# Side-chain changes in a nanobody directed at a DUF4180 protein

How can a binder cover a patch of nonpolar side chains while accommodating the charges of both signs around it? This is the problem posed by a site on the DUF4180 domain-containing protein from Devosia ginsengisoli, where isoleucine, valine and methionine lie alongside arginine, lysine and glutamate.

Target sequence: MIVVPVSRLAPGFLDLSTRIAGEVFQKMEQYSRRLVIQGDIAVEVAASKALHDFVYETNRRGHHLFVPDHESLIARLG

Starting nanobody (VHH): DVQLQESGGGLVQAGGSLRLSCAASGSLLRADETGWWRQAPGKEREFVARIDFLFITELADSVKGRFTISIDSAENTLALQMNRLKPEDTAVYYCFARDGGDYWGQGTQVTVSS

In silico complex, binder last:
Amino acid sequence: MIVVPVSRLAPGFLDLSTRIAGEVFQKMEQYSRRLVIQGDIAVEVAASKALHDFVYETNRRGHHLFVPDHESLIARLG
Amino acid sequence: DVQLQESGGGLVQAGGSLRLSCAASGSLLRADETGWWRQAPGKEREFVARIDFLFITELADSVKGRFTISIDSAENTLALQMNRLKPEDTAVYYCFARDGGDYWGQGTQVTVSS
């Protein structure tokens, strides 16, 4: 499991039209690694239906995760 | 074989900004690493910034808070935004990519006058 603070990700990661997020998630699937993106992205999610739907579906499946903070990650894993 | 071409260098006063760009012949999204290094006269080439395999960014301590690295996926270019430039930032800046091998650009000169 790899936990990445959203602030460490390259600019444009949360803009799905850049294809950056798609490439990262595909790499994680290829190497059988679980990815957790940690940080507050509420503004970005509110501004983009595509991002909202992607985050919702990612969390619904529960393999890769978007969480707002470490406490939420621990609660989700438990 | 990946070819890299830098642009955007020049002369700027201290406190000013420049934006470097690096056009690549291969996909920057699929690279193992992309980044910027610099070499001042009489010094060894030193790390400035990179985007790794997972699109995690890293910057050298000397440029944190002043420089930003990014990829424009539509144009397939690597960029380095340099703000609050200092005379110590004067160097030749090289674009770097690792994609099955290590590839370097020809370099672009950045000169920061006091």
């Amino acid at each position: 499991m790899i936990v990445v603070p959203v602030s460490r990700l390259a600019p444009g990661f949360l803009d799905l039209s850049t294809r950056i997020a798609g490439e990262v998630f595909q790499k994680m699937e290829q190497y059988s690694r679980r990815l957790v993106i940690q940080g507050d992205i509420a503004v970005e999610v509110a501004a983009s239906k595509a991002l909202h739907d992607f985050v919702y579906e990612t969390n619904r499946r529960g393999h890769h995760l978007f969480v707002p903070d470490h406490e939420s990650l621990i609660a989700r894993l438990g | 074989d990946v070819q890299l071409q830098e642009s955007g260098g020049g002369l700027v006063q201290a406190g000013g900004s420049l934006r470097l760009s690096c056009a690549a012949s291969g996909s920057l999204l699929r690279a193992d690493e992309t980044g910027w290094w610099r070499q001042a006269p009489g010094k060894e080439r030193e790390f400035v910034a990179r985007i790794d395999f997972l699109f995690i960014t890293e910057l050298a301590d000397s440029v944190k808070g002043r420089f930003t690295i990014s990829i424009d996926s539509a144009e397939n270019t690597l960029a380095l935004q340099m703000n609050r430039l200092k005379p110590e930032d004067t160097a030749v800046y090289y674009c770097f990519a690792r994609d099955g091998g290590d590839y370097w650009g020809q370099g672009t000169q950045v000169t920061v006058s006091s």

All structures, and all judgments of whether a change strengthens, weakens or preserves binding, are computed rather than measured. Numbering is sequential along each chain and follows no antibody scheme.

In the starting model, binder residues 51 to 57 of CDR2 supply much of the interface. Their backbone forms hydrogen bonds with that of target Arg8 and Ala10, while their side chains cover nonpolar surface. In CDR1, binder Leu29 rests against target Arg19. Each variant is made from and compared with the reference, the best design so far, and its changes are kept only if it ranks better.

## A31I+F53I

A31I+F53I ranks far worse than the starting design. In the reference, binder Ala31 of CDR1 only grazes target Lys27, while binder Phe53 hydrogen-bonds to that lysine through its backbone and lies against target Tyr31. The variant cannot be placed reliably. Crowding at position 31 and loss of the ring at 53 are both possible causes.

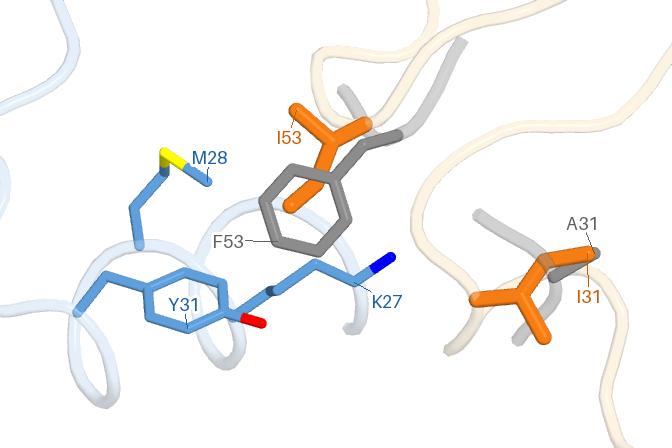
A31I+F53I near target Lys27, Met28 and Tyr31, with old side chains in gray, new ones in orange and target residues in blue. Dashes in these pictures mark polar contacts in a single prediction; the discussion ignores those that don't recur across predictions.

## F55Y

F55Y leaves the ranking about the same and is not kept. Like phenylalanine, the binder's tyrosine covers target Ala10, Ile20 and Val24 and bonds to the Ala10 backbone. It also reaches target Phe13. Some packing is gained elsewhere, but binder Thr57 loses its side-chain hydrogen bond to the backbone of target Arg8, so gains and losses may cancel.

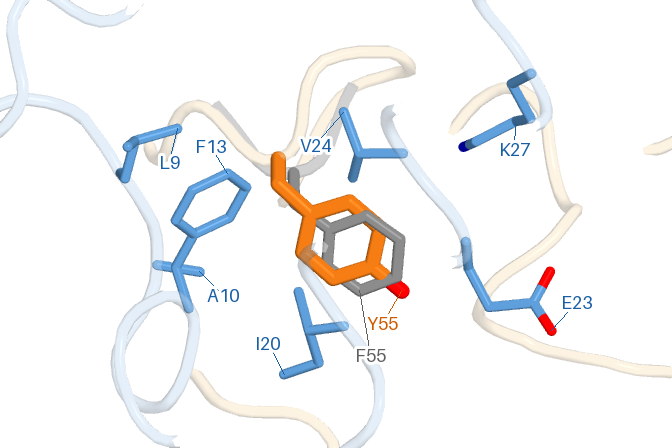
F55Y with target Ala10, Phe13, Ile20 and Val24.

## I56L

With I56L, the design ranks worse. Binder Ile56 sits against target Val4 and Arg8, and the leucine variant has no dependable bound model. Because the two residues are isomers, the result suggests that shape, perhaps the position of the branch, matters here.

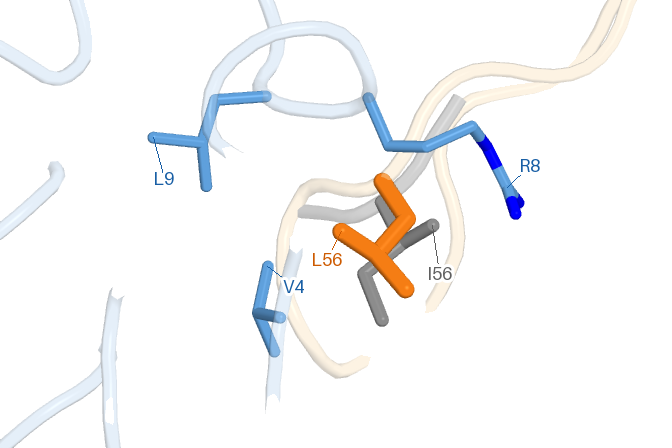
I56L beside target Val4, Arg8 and Leu9.

## L29A+T57K

The L29A+T57K variant ranks far worse, and its position on the target is uncertain. Alanine removes most of the binder side chain that lay against target Arg19. Lysine replaces a threonine hydrogen-bonded to target Arg8 and could bring a positive charge near that arginine. Either change might account for the drop.

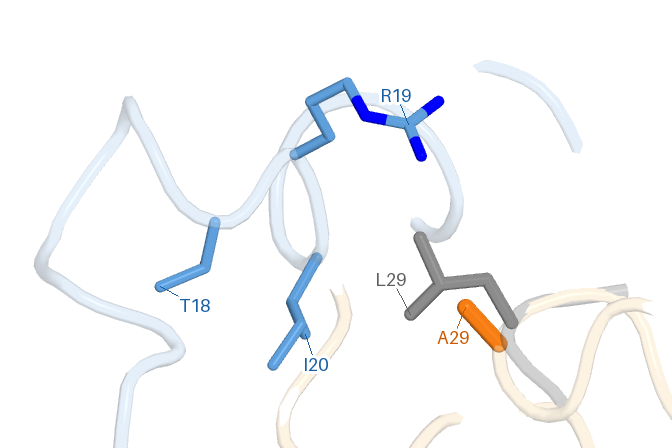
L29A near target Thr18, Arg19 and Ile20, with the variant superimposed on the earlier design's pose.

## I56V

I56V ranks better and becomes the reference. Binder Val56 stays against target Arg8, although this model lacks the isoleucine's contact with target Val4. The contacts therefore do not explain the gain. Valine keeps the branch near the backbone that leucine moved, which may suit the local conformation without being a requirement.

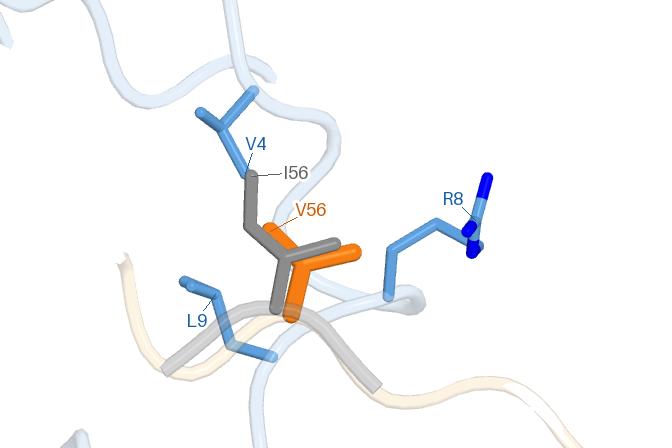
I56V beside target Val4, Arg8 and Leu9.

## R30A+F53Y

R30A+F53Y ranks about level with the reference and is set aside. In CDR1, binder residue 30 gives up its salt bridge to target Glu23. Binder Tyr53 lies against target Lys27 and Met28, replacing the earlier Lys27 hydrogen bond and Tyr31 contact, and binder Leu29 gains target Ile20. The salt bridge may contribute little, or the new packing may offset its loss.

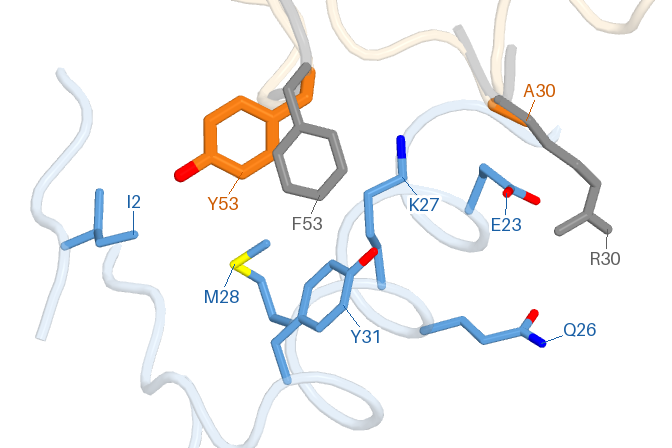
R30A+F53Y with target Glu23, Lys27, Met28 and Tyr31.

## L54I+F55Q

Together, L54I+F55Q rank better, and both changes are carried forward. Binder Ile54 retains contact with target Met28 but not Ile2. Binder Gln55 preserves the backbone bond to target Ala10 and the packing against Ala10, Ile20 and Val24, so these contacts need no aromatic ring. Binder Leu29 also gains target Ile20. Which change provides the benefit is unresolved.

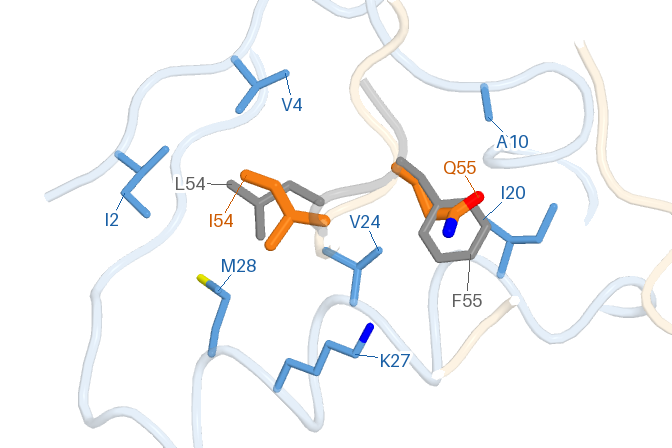
L54I+F55Q among target Ile2, Ala10, Ile20, Val24 and Met28.

## R30E+Q55S

R30E+Q55S ranks worse. At binder position 30, the salt bridge to target Glu23 gives way to a close approach of like charges. Binder Ser55 keeps the backbone bond to target Ala10 but loses the packing against Ala10, Ile20 and Val24. Repulsion and a side chain too short to cover the patch could both contribute.

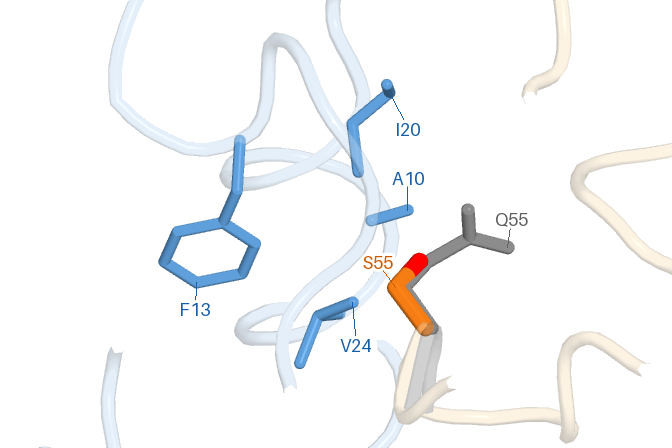
Q55S with target Ala10, Phe13, Ile20 and Val24.

## T34V+Q55F

The design ranks worse with T34V+Q55F. Binder position 34, in CDR1, has no consistent contact with the target as either residue, and the restored Phe55 meets the same target residues as Gln55. The contacts offer no explanation, and an effect within the nanobody cannot be separated from a poorer fit of the ring.

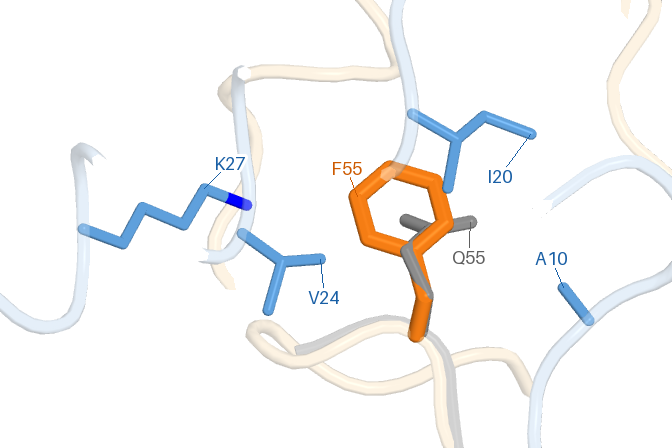
Q55F with target Ala10, Ile20, Val24 and Lys27.

## F53L+I54V

F53L+I54V ranks worse than the reference. Binder Leu53 maintains the backbone bond to target Lys27 and the contact with Tyr31. Binder Val54 touches target Val4 as well as Met28, and binder Gln55 gains target Phe13. These added neighbors do not account for the decline, though the smaller side chains may fill the interface less snugly.

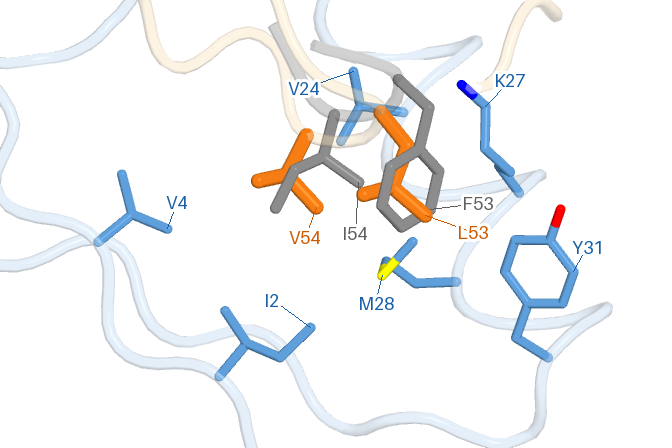
F53L+I54V near target Val4, Lys27, Met28 and Tyr31.

## L29I+I54L

With L29I+I54L, the design ranks far worse. Binder Ile29 keeps the contact with target Glu23 and the backbone bond to Lys27 but loses Ile20, while binder Leu54 regains target Ile2. Since earlier references accommodated Leu54, the altered branching at position 29 is a plausible cause, although this variant does not isolate it.

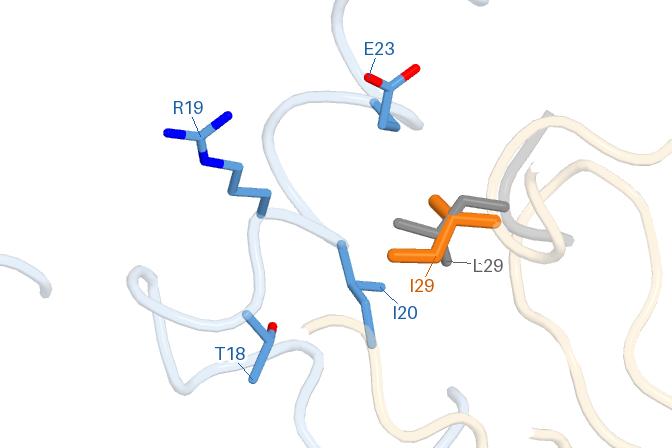
L29I near target Thr18, Arg19, Ile20 and Glu23.

## F53T+I54V

The F53T+I54V variant ranks worse. Binder Thr53 adds a side-chain hydrogen bond to target Lys27 but leaves Tyr31, and binder Val54 meets target Ile2, Val4 and Met28. Elsewhere, binder Arg30 bonds to target Gln30 and binder Gln55 reaches target Phe13. New hydrogen bonds may not repay lost aromatic packing, but I54V, shared with F53L+I54V, could underlie both declines.

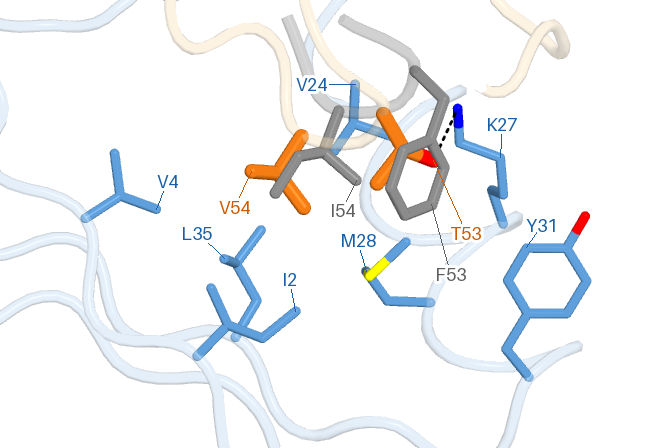
F53T+I54V among target Ile2, Val4, Lys27, Met28 and Tyr31.

## R30K+T57V

R30K+T57V ranks better, making it the new reference. Binder Lys30 preserves the salt bridge to target Glu23. Binder Val57 keeps the backbone pairing with target Arg8 and the contact with Ala10, while shedding threonine's other hydrogen bonds to Arg8. Valine has nearly the same shape without a hydroxyl to strip of water, which may help, although the lysine could also be responsible.

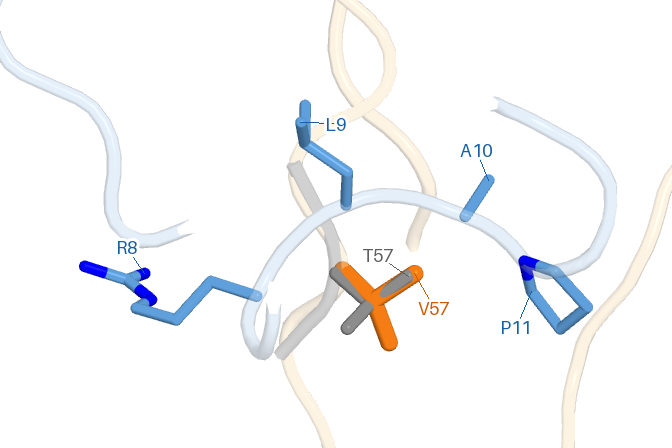
T57V alongside target Arg8, Leu9, Ala10 and Pro11.

## I51Y+V56Q

I51Y+V56Q ranks far worse, and no trustworthy complex emerges. In the reference, binder Ile51 rests on target Ala10 and binder Val56 on target Val4 and Arg8. A tyrosine may be too bulky for the first site, or glutamine may fit the second poorly.

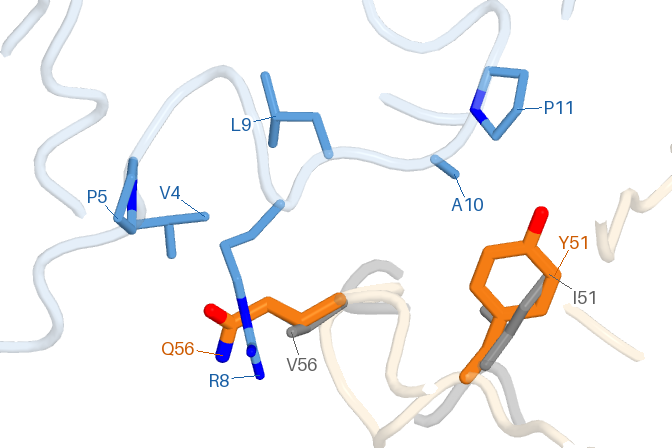
I51Y+V56Q near target Val4, Arg8, Ala10 and Pro11.

## I51W

On its own, I51W ranks far worse. Tryptophan replaces the binder isoleucine next to target Ala10, and the bound arrangement becomes uncertain. A reasonable inference is that a large ring disturbs CDR2 or blocks its approach to the target loop, which would also fit the result with tyrosine.

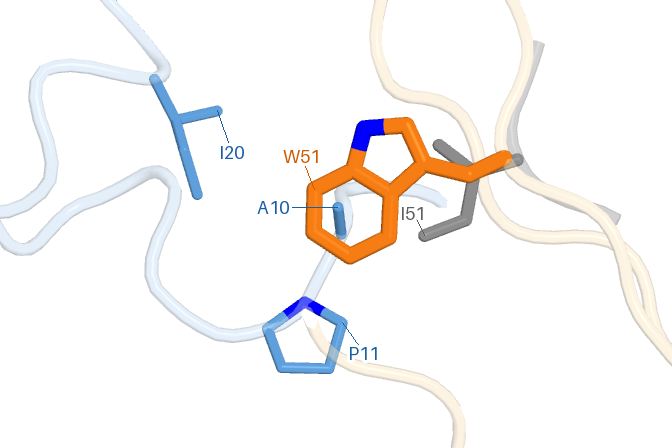
I51W near target Ala10, Pro11 and Ile20.

## I54T+V57S

The pair I54T+V57S ranks far worse and yields no reliable placement. Binder Ile54 had covered target Met28, and binder Val57 target Ala10. Both become smaller and more polar, so reduced hydrophobic burial is a likely cause, with each change's share unknown.

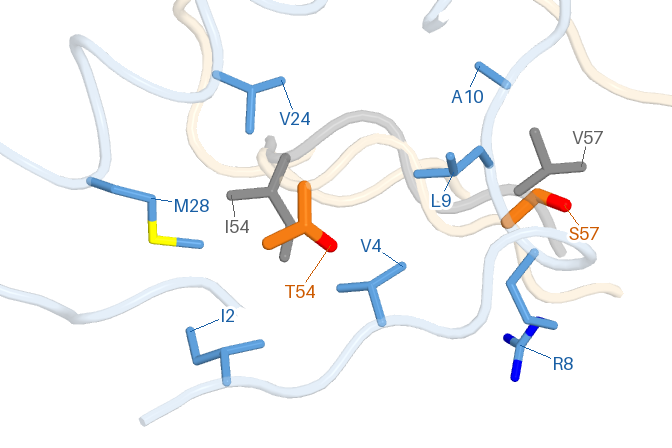
I54T+V57S with target Val4, Arg8, Ala10 and Met28.

## Q55M+V56R

Q55M+V56R ranks better and is adopted as the reference. Binder Met55 retains the backbone bond to target Ala10 and the packing against Ile20 and Val24, where a flexible nonpolar chain plausibly suits better than an amide. Binder Arg56 still lies against target Val4 and Arg8, probably through its aliphatic portion, despite bringing like charges together. Binder Leu29 also gains target Glu23, and binder Phe53 gains target Met28. The arginine may be helpful or merely tolerated.

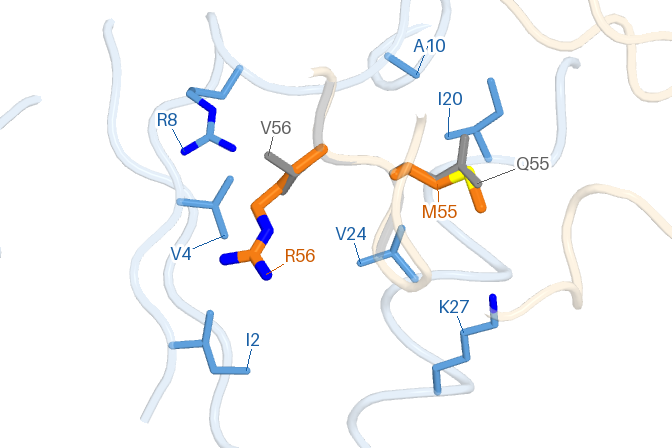
Q55M+V56R with target Val4, Arg8, Ala10, Ile20 and Val24.

## L29Y+F53K

With L29Y+F53K, the design ranks far worse, and its binding geometry is unresolved. Tyrosine may not fit where binder Leu29 lay against target Arg19 and Glu23. Lysine removes the binder ring that covered target Met28 and Tyr31 and could place a positive charge near target Lys27.

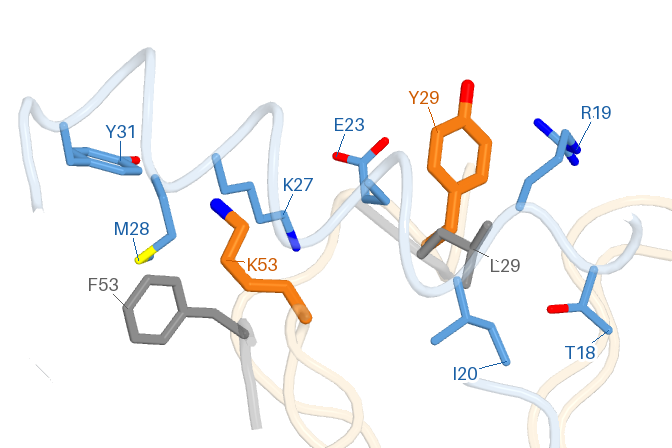
L29Y+F53K superimposed on the earlier design's pose, with target Arg19, Glu23, Lys27, Met28 and Tyr31.

## L29F+I51M

L29F+I51M ranks far worse. Binder Phe29 exchanges target Arg19 for Ile20, binder Met51 makes fuller contact with target Ala10, and framework Ile71 of the binder reaches target Ile20. However, binder Lys30 loses its salt bridge to target Glu23, and binder Ala31 its backbone bond to target Lys27. This pattern suggests that the ring displaces CDR1, though Met51 may contribute.

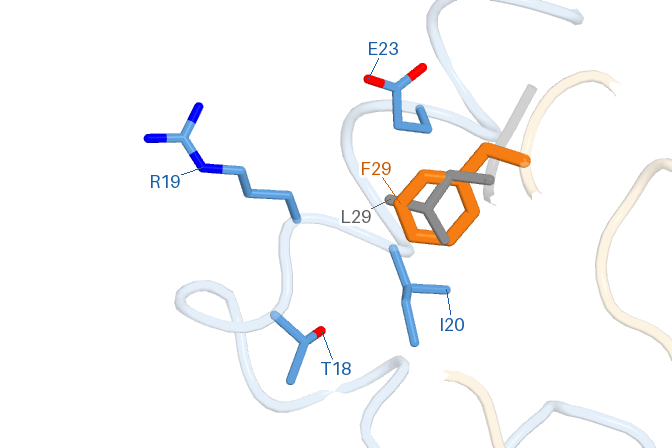
L29F near target Thr18, Arg19, Ile20 and Glu23.

## The final design: R30K+L54I+F55M+I56R+T57V

The best design overall is the reference established by Q55M+V56R. It ranks far better than the starting nanobody, and its interface is predicted with confidence.

Final sequence: DVQLQESGGGLVQAGGSLRLSCAASGSLLKADETGWWRQAPGKEREFVARIDFIMRVELADSVKGRFTISIDSAENTLALQMNRLKPEDTAVYYCFARDGGDYWGQGTQVTVSS

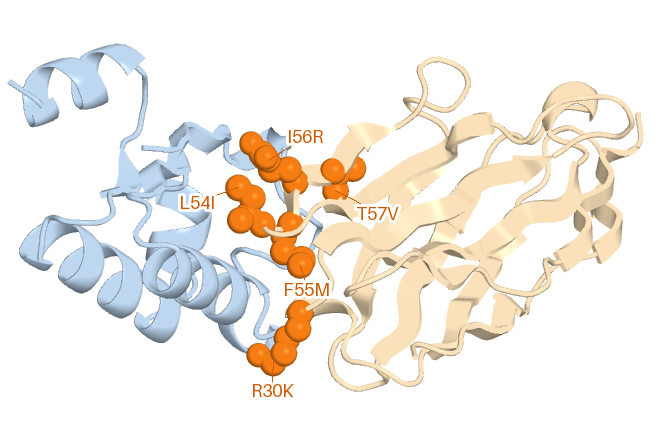
The whole final complex, with the target in pale blue, the binder in pale orange and the side chains that differ from the start as orange spheres.

## What the predictions favor at this site

The predictions favor an interface carried by binder residues 53 to 57, with the backbones of 55 and 57 bonded to target Ala10 and Arg8. They favor an aromatic ring at 53 near target Met28 and Tyr31, isoleucine at 54 against target Ile2 and Met28, and a long, flexible side chain at 55 over target Ile20 and Val24, with methionine in the best design. Position 56 accepts valine or, alongside Met55, arginine, but leucine is disfavored. At 57, valine suits the surface of target Ala10.

In CDR1, the preferred arrangement has Leu29 against target Arg19 and Glu23, a positive residue at 30 facing Glu23, and a small Ala31 whose backbone bonds to target Lys27. The salt bridge appears dispensable in at least one combination. At the edge, binder framework residues Ser70 and Ser73 meet target Pro11 and Thr18, respectively, although neither serine is varied.

The predictions argue against large rings at binder position 51, replacing Leu29, a negative charge at 30, nonaromatic residues at 53, and substituting small polar side chains at 54 and 55 or serine at 57. Most of these preferences come from paired changes and are tentative for any single residue. Across the series, predicted binding appears to depend more on well-shaped side chains around preserved backbone hydrogen bonds than on added bulk or extra contacts.